Mutating a nanobody against the bacterial RNA-binding protein Hfq

Target, Hfq: MQDPFLNTLRREKVPVTVFLVNGIKLQGVITSFDNYCLLLKNSVTQLVFKHAISTVMPSRNIHTGDEHHRDERPAPRSESSAPKDKE

Starting nanobody: QVQLQESGGGLVQAGGSLRLSCTTSGLTLSEYVLSWFRQAPGEEREFVGAILRSGGATDYADSVKGRFTISRDNAKNTFYLQMNSLKTEDTAVYYCAAARPSGVLTIDEFPYWGQGTQVTVSS

Structure prediction before any mutation:
């Protein structure tokens, strides 16, 4: 999985606030994502291009189970990357 | 010029299956997010599902999860809706739609839509 943070938010249906680079905030649950975009659902579903996103903030603390990964594994391929630090 | 056209609609018995196709032209399909919607008479248009650009990532409305599957064939510029275990409440006009990701788009405001194909599920 290229982004364990997003995958955890999707799998656990964690409500998020998505901060866009233009200052707009969106709220909802991430229902799907790929390398380029994500779907964010509330009363409607919005397609959000990842380059428009400044930050994705969960409404509650989450545990990305792959933190064990970071504890012990070298980052094998690049990086995949997907860290949990944000912007 | 971008065109989308649905086909494969028709009359089917409840419990049956039907496969819709959306043939596209004037776009590079691999760059697009693709979606299906439906609208029954007197109701608002309802999101059915979408398939993103890569990785086979999909999302479906709760009312169709487990019964409907979206797929794409970028080489044929076509994407599909496989509908199984059909119910009378699936009766609607089905629309395909497409957008290239850019900024934020509400999914029912995609720029490109087909004309619709009727699906009627009889009991």
């Amino acid at each position: 999985m290229q982004d364990p943070f997003l995958n955890t938010l999707r799998r656990e249906k964690v409500p998020v606030t998505v901060f866009l680079v233009n200052g707009i905030k969106l709220q909802g649950v991430i229902t799907s994502f790929d390398n380029y975009c994500l779907l964010l659902k509330n009363s409607v579903t919005q397609l959000v291009f990842k380059h428009a996103i400044s930050t994705v903030m969960p409404s509650r603390n989450i545990h990305t189970g792959d933190e064990h990964h970071r504890d012990e594994r070298p980052a094998p391929r690049s990086e995949s990357s997907a860290p949990k630090d944000k912007e | 010029q971008v065109q989308l056209q649905e086909s494969g609609g028709g009359l089917v018995q409840a419990g049956g299956s039907l496969r819709l196709s959306c043939t596209t032209s004037g776009l590079t399909l691999s760059e697009y997010v693709l979606s299906w919607f439906r609208q029954a008479p007197g109701e608002e248009r309802e999101f059915v599902g979408a398939i993103l650009r890569s990785g086979g990532a999909t999302d479906y409305a709760d009312s169709v999860k487990g019964r409907f599957t979206i797929s794409r064939d970028n080489a044929k510029n076509t994407f599909y809706l496989q509908m199984n275990s059909l119910k009378t409440e699936d009766t609607a006009v089905y629309y395909c739609a497409a957008a290239r990701p850019s900024g934020v788009l509400t999914i029912d405001e995609f720029p490109y839509w087909g004309q619709g194909t009727q699906v009627t599920v009889s009991s």

The site on Hfq consists of strand residues, including Thr31 to Phe33, Cys37, Leu39 and Thr45 to Phe49, with the Asp34 to Tyr36 loop and helical His51 and Ala52. The nanobody meets it mainly through CDR2 and CDR3. Numbering runs sequentially along each chain and follows no antibody scheme.

All structures and binding outcomes here are computational predictions, and none comes from an assay. Each step mutates the parent sequence, the best design so far. Mutated residues always belong to the nanobody, and the residues they contact belong to Hfq.

Step 1. Arg53 to Thr in CDR2 is paired with Ser102 to Asn in CDR3. Arg53 rests against Hfq Tyr36 and hydrogen-bonds through its backbone to Asp34, while Ser102 grazes Phe49. Predicted binding is greatly weakened relative to the parent sequence. The variant has no reliable placement, so its contacts cannot be read. Threonine may be too short to cover the tyrosine ring.

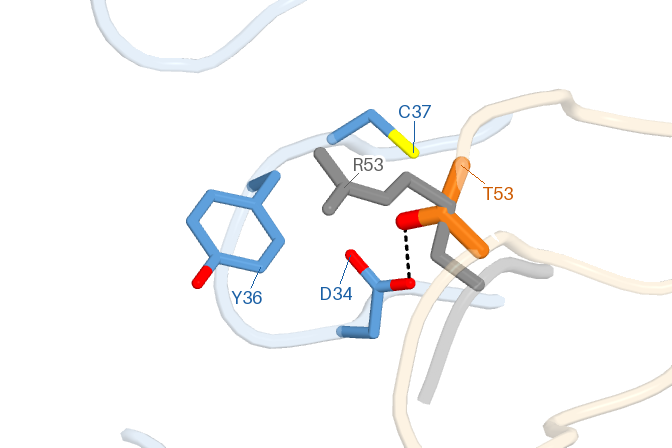
Arg53 to Thr near Hfq Asp34, Tyr36 and Cys37, with the old side chain gray, the new one orange and target residues blue. These views use one predicted model apiece and draw its polar contacts as dashes; the description keeps to bonds found in a majority of the models.

Step 2. The mutations are Asp59 to Leu in CDR2 and Val104 to Arg in CDR3. Asp59 hydrogen-bonds to Hfq Thr31 and touches Leu39, and Val104 nestles among Leu20, Leu26, Gln46 and Val48. The computed expectation is much weaker binding, with no dependable pose. Leucine's side chain cannot hydrogen-bond, and arginine brings charge to a mostly nonpolar patch, so either could be responsible.

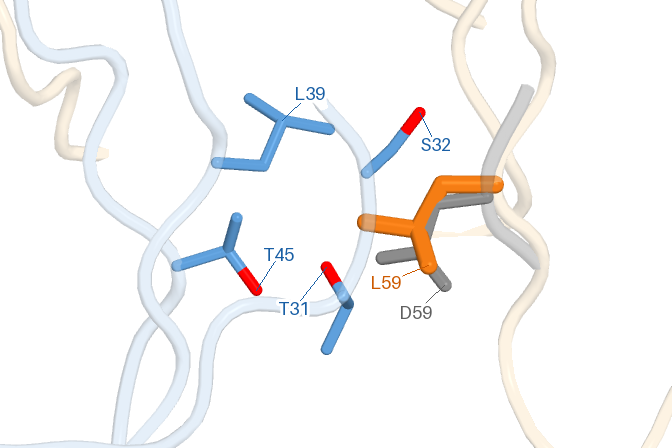
Asp59 to Leu, overlaid on the parent pose, near Hfq Thr31, Ser32, Leu39 and Thr45.

Step 3. Arg53 to Val accompanies Gly103 to Met. Arg53 contacts Hfq Asp34 and Tyr36, and Gly103 in CDR3 forms a backbone-to-backbone hydrogen bond with Phe49. What follows for predicted binding is severe impairment, and the pose becomes uncertain. Glycine takes up little room and bends freely, so methionine may disturb that close backbone pairing.

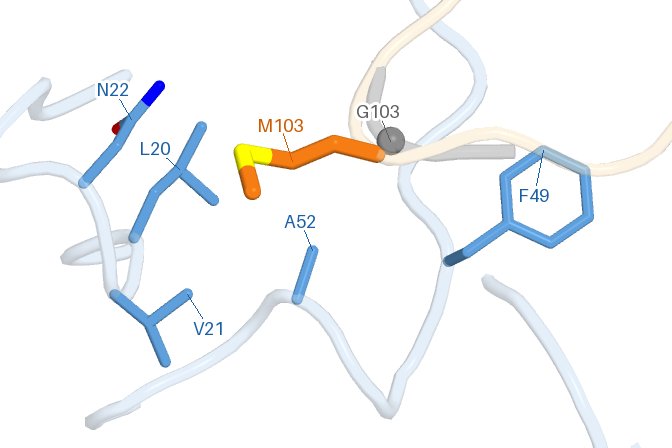
Gly103 to Met near Hfq Leu20, Asn22, Phe49 and Ala52.

Step 4. CDR3 receives Pro101 to Trp and Ser102 to Ile. Pro101 lies against Hfq Cys37 and Phe49, which Ser102 only brushes. The modelled binding call is far below the parent sequence, without a trustworthy complex. Two larger side chains may crowd this stretch of the loop.

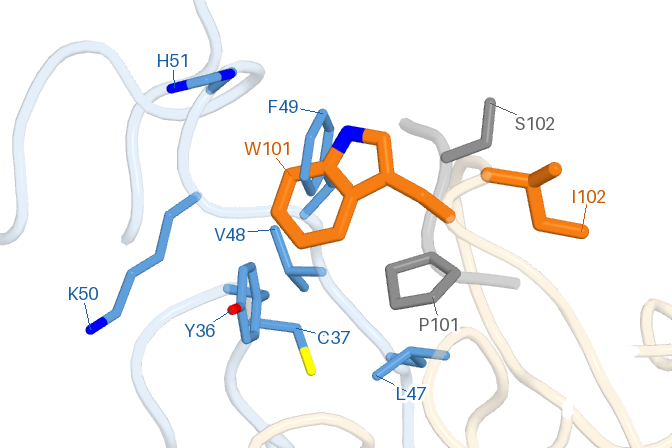
Pro101 to Trp and Ser102 to Ile, overlaid on the parent pose, near Hfq Cys37, Phe49 and His51.

Step 5. Leu52 to Pro in CDR2 comes with Leu105 to Arg in CDR3. Leu52 spans Hfq Ser32, Phe33, Asp34, Cys37 and Leu39, and Leu105 pairs its backbone with Leu47. These mutations are expected to weaken binding sharply, and no clear pose emerges. Proline may give up leucine's broad coverage, while arginine puts charge beside a hydrophobic residue.

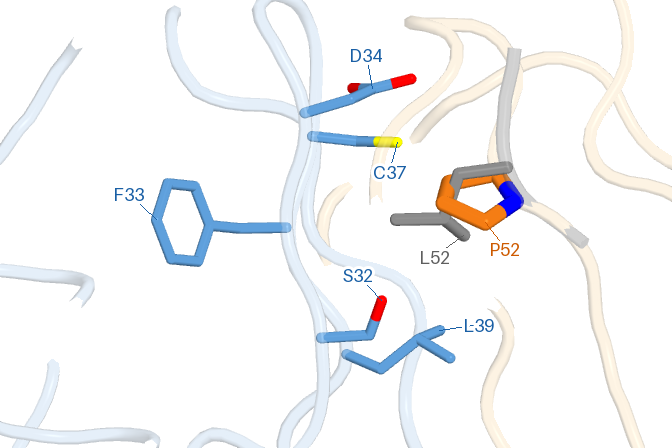
Leu52 to Pro, overlaid on the parent pose, near Hfq Ser32 to Asp34, Cys37 and Leu39.

Step 6. The nanobody is changed by Leu52 to Phe and Gly103 to Asn. Leu52 covers the Hfq surface around Cys37 and Leu39, and Gly103 bonds to the Phe49 backbone. The predicted result is a large impairment, with placement left unresolved. Phenylalanine keeps the hydrophobic character, so its shape may be at fault, or the loss of glycine.

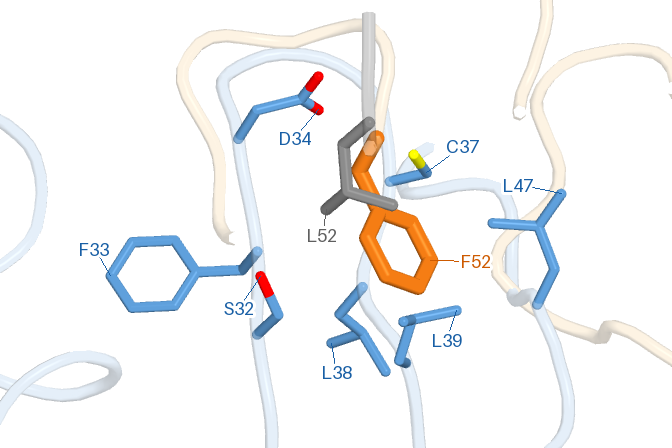
Leu52 to Phe, overlaid on the parent pose, near Hfq Phe33, Cys37, Leu39 and Leu47.

Step 7. Pro101 to Trp is combined with Gly103 to Phe. Both original residues contact Hfq Phe49, and Pro101 also meets Cys37. Computed binding is much weaker than for the parent sequence, and the pose is unreliable. Aromatic rings can stack on phenylalanine, but there may be no room for them here.

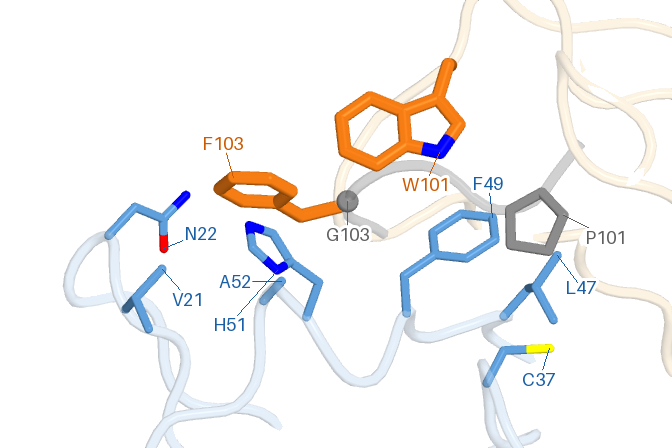
Gly103 to Phe and Pro101 to Trp near Hfq Asn22, Cys37, Phe49 and His51.

Step 8. Ala50 to Gly in CDR2 joins Ile107 to Met in CDR3. Ala50 skims Hfq Leu39, while Ile107 meets Thr45 through both packing and a backbone hydrogen bond. The prediction is that binding drops steeply, with no settled complex. Both mutations look mild, and the contacts do not explain so large a loss.

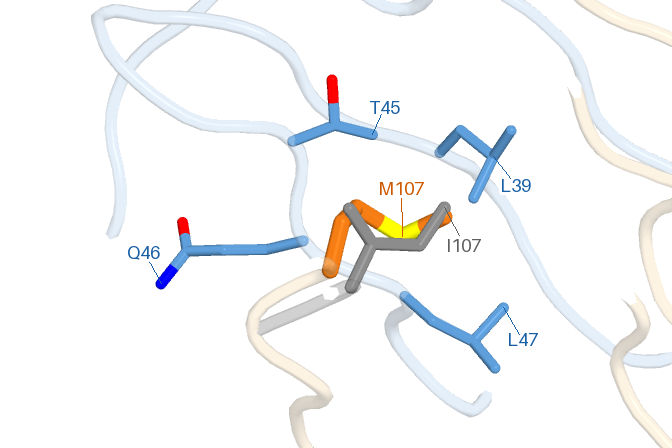
Ile107 to Met, overlaid on the parent pose, near Hfq Leu39 and Thr45 to Leu47.

Step 9. The mutations are Gly103 to Tyr and Ile107 to Trp, at residues that pair with the Hfq backbone at Phe49 and Thr45 respectively. What follows for modelled binding is heavy impairment and an uncertain pose. Large rings at both ends of the paired segment may push it off the target strand.

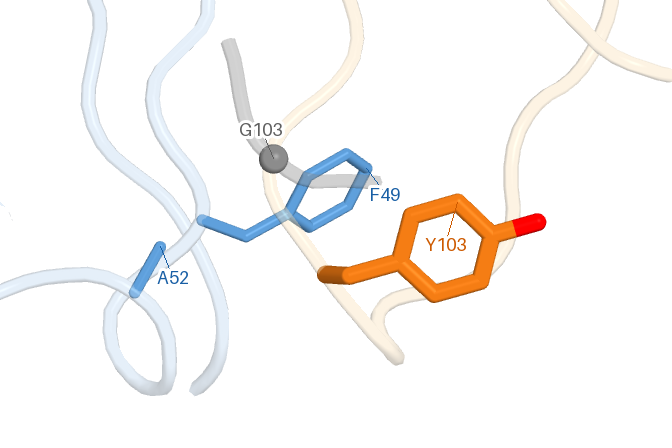
Gly103 to Tyr near Hfq Phe49 and Ala52.

Step 10. CDR2 receives Arg53 to Tyr and Ala57 to Leu. Arg53 contacts Hfq Asp34 and Tyr36, and Ala57 lightly touches Ser32 to Asp34. The predicted binding call is greatly weakened, again without a dependable pose. Tyrosine may not reproduce arginine's flexible reach, or leucine may be too large for its spot.

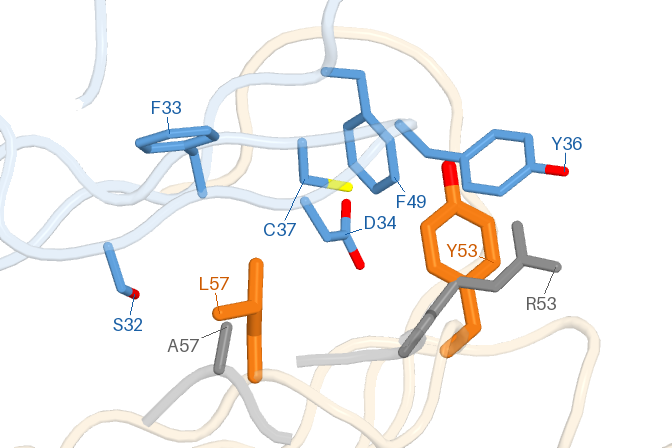
Ala57 to Leu and Arg53 to Tyr near Hfq Ser32 to Asp34 and Tyr36.

Step 11. Ala57 to Thr is paired with Gly103 to Ile. Ala57 sits at the edge of Hfq Ser32 to Asp34, and Gly103 bonds to Phe49. The pair is expected to weaken binding severely, leaving the placement in doubt. Every variant so far that replaces Gly103 has fared badly, so this says little about threonine itself.

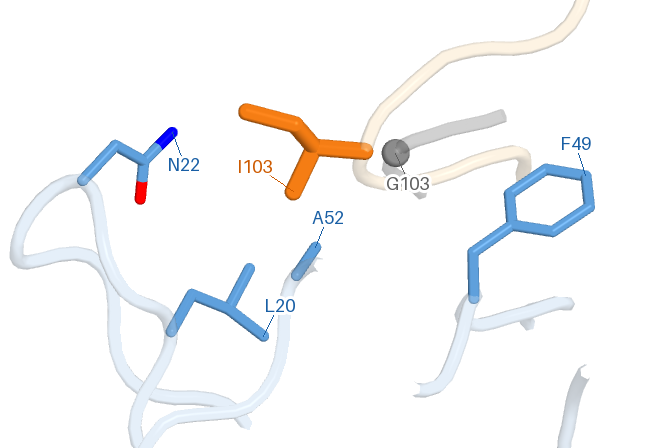
Gly103 to Ile near Hfq Leu20, Asn22, Phe49 and Ala52.

Step 12. Gly103 to Ile now comes with Phe110 to Pro, also in CDR3. Gly103 pairs with Hfq Phe49, and Phe110 leans on Leu47. The computed consequence is a large impairment, with no credible pose. Besides the bulk added at 103, proline removes an aromatic contact and may reshape the base of the loop.

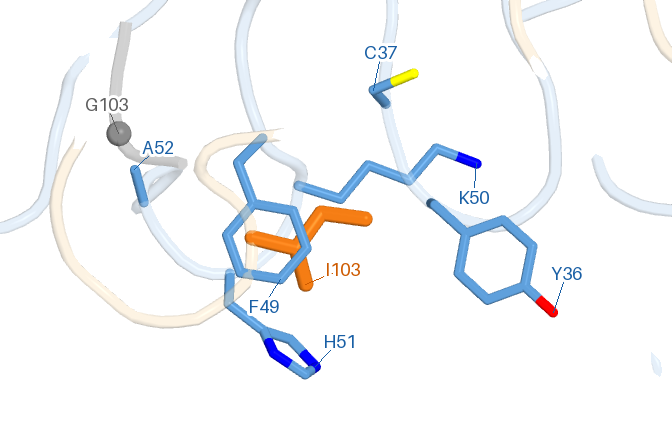
Gly103 to Ile, overlaid on the parent pose, near Hfq Cys37 and Phe49 to Ala52.

Step 13. CDR2 is changed by Ser54 to Asn and Asp59 to Gln. Ser54 touches Hfq Tyr36 and hydrogen-bonds to Asp34 through backbone and side chain, while Asp59 bonds to Thr31. Predicted binding falls far below the parent sequence, and the pose is unresolved. Both replacements are polar but longer, which suggests that these bonds need a precise reach.

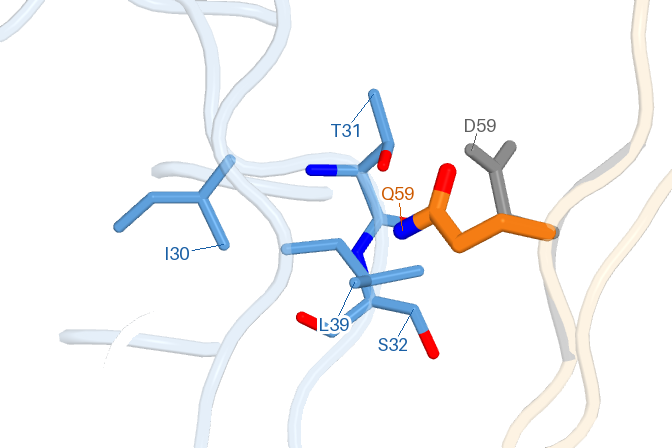
Asp59 to Gln, overlaid on the parent pose, near Hfq Thr31, Ser32 and Leu39.

Step 14. Ala57 to Ser accompanies Leu105 to Met. Ala57 only brushes Hfq Ser32 to Asp34, and Leu105 pairs its backbone with Leu47. The prediction is that these mutations strengthen binding, and the variant becomes the parent sequence. Ser57 gains a hydrogen bond to the Phe33 backbone. Met105 keeps the backbone pairing and also settles against Leu47. A small hydroxyl and a flexible nonpolar chain each seem to add contact without crowding, though their contributions cannot be separated.

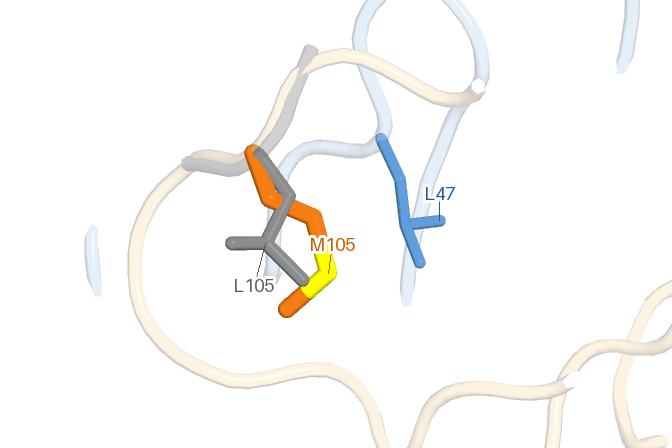
Leu105 to Met beside Hfq Leu47.

Step 15. CDR3 receives Pro101 to Gly and Thr106 to Pro. In the current parent sequence, Pro101 contacts Hfq Cys37, Leu47 and Phe49, and Thr106 contacts Val44. What follows for predicted binding is enhancement, and both mutations are carried forward. Gly101 only grazes Phe49 and His51, and Pro106 only grazes Thr45 and Gln46, but nanobody Ile107 now reaches Leu39. Since the mutated residues lose contact, the gain may come from loop shape, with glycine freeing one part and proline stiffening another.

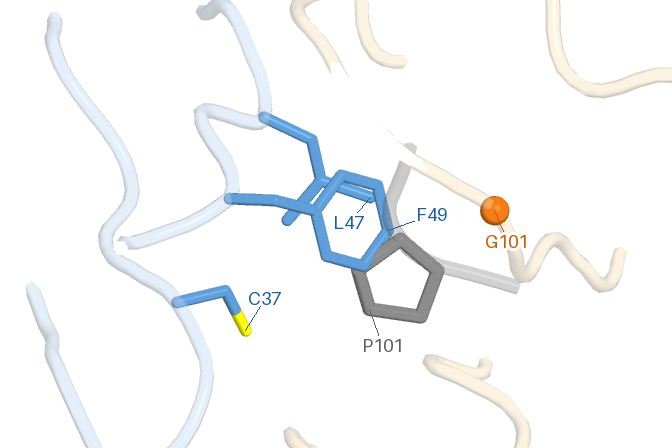
Pro101 to Gly near Hfq Cys37, Leu47 and Phe49.

Step 16. Asp59 to Phe is combined with Gly101 to Arg. Asp59 bonds to Hfq Thr31 and touches Leu39, while Gly101 skims Phe49 and His51. The modelled binding call is greatly weakened relative to the parent sequence, with no reliable placement. Phenylalanine cannot keep the Thr31 bond, and arginine may crowd position 101, as suspected for tryptophan.

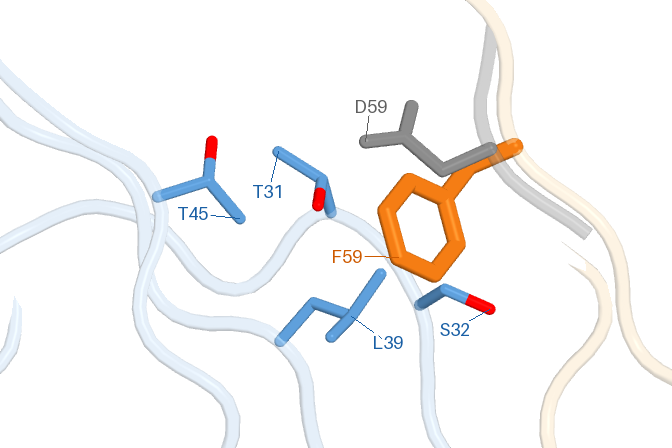
Asp59 to Phe, overlaid on the parent pose, near Hfq Thr31, Ser32, Leu39 and Thr45.

Step 17. The mutations are Leu52 to Arg and Pro106 to Asp. Leu52 covers Hfq Ser32 to Asp34, Cys37 and Leu39, and Pro106 lightly meets Thr45 and Gln46. Binding is expected to weaken sharply, and no firm pose is found. Arginine probably fits leucine's snug site poorly despite the nearby Asp34, and losing proline may also loosen CDR3.

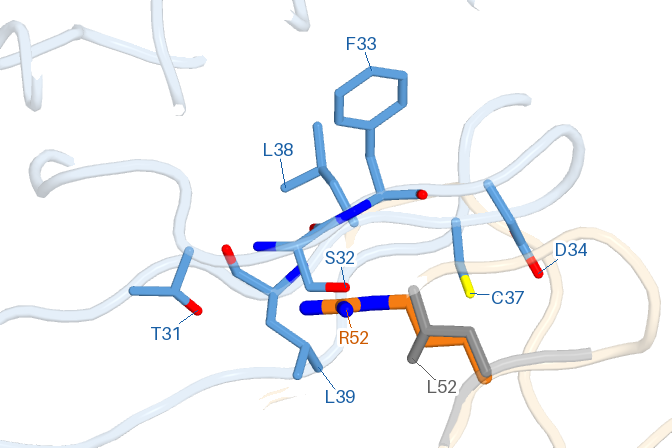
Leu52 to Arg, overlaid on the parent pose, near Hfq Ser32 to Asp34, Cys37 and Leu39.

Step 18. Gly103 to Asp is paired with Pro106 to Ser. Gly103 bonds to the Hfq Phe49 backbone, and Pro106 brushes Thr45 and Gln46. The predicted result is impairment, though milder than the earlier losses, and the parent sequence stays. Asp103 keeps the backbone bond and touches target Ala52, while Ser106 grazes Val44 to Gln46. Nanobody Met105 loses its packing against Leu47. Position 103 can therefore hold a side chain, but either mutation may shift the loop unfavorably.

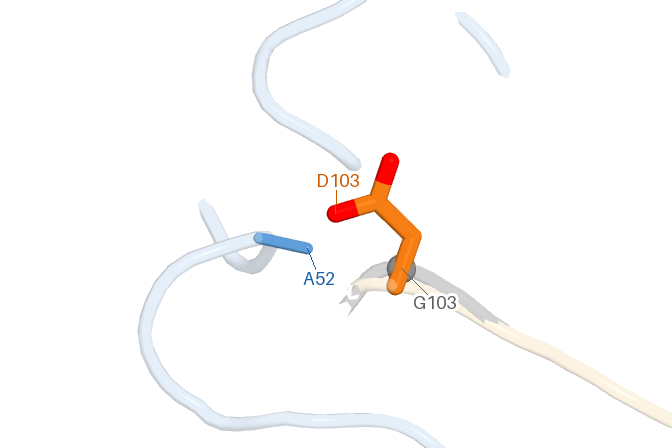
Gly103 to Asp beside Hfq Ala52.

The best design is the one from step 15, carrying Ala57 to Ser, Pro101 to Gly, Leu105 to Met and Thr106 to Pro. It is predicted to bind far better than the starting nanobody, and its interface is modelled with confidence.

Final nanobody: QVQLQESGGGLVQAGGSLRLSCTTSGLTLSEYVLSWFRQAPGEEREFVGAILRSGGSTDYADSVKGRFTISRDNAKNTFYLQMNSLKTEDTAVYYCAAARGSGVMPIDEFPYWGQGTQVTVSS

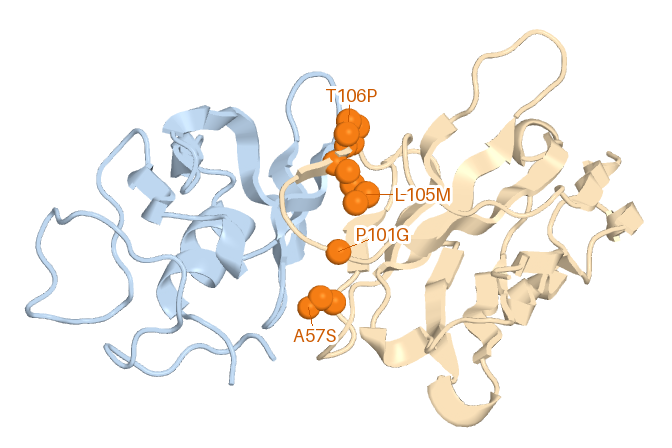
The whole final complex, with Hfq pale blue, the nanobody pale orange and side chains that differ from the start as orange spheres.

Against this site, the predictions favor a CDR3 that pairs with the Hfq strand, with nanobody Gly103, Met105 and Ile107 bonding to the backbone of Phe49, Leu47 and Thr45. Nonpolar side chains support that pairing: Val104 lies among target Leu20, Leu26 and Val48, while Met105, Phe110 and CDR1 Val33 gather on Leu47. Glycine at 101 together with proline at 106 appears to suit the loop.

In CDR2, the predictions favor leucine at 52 over target Cys37 and Leu39, and arginine at 53 against Tyr36. Short polar side chains do well around them, with nanobody Ser54 bonding to Asp34, Ser57 to the Phe33 backbone and Asp59 to Thr31.

They disfavor bulk at nanobody positions 57, 101 and 103, charge at 52, 104 and 105, and longer or nonpolar replacements for the hydrogen-bonding side chains. Because every mutation is tested with a partner, these preferences for single positions remain inferences.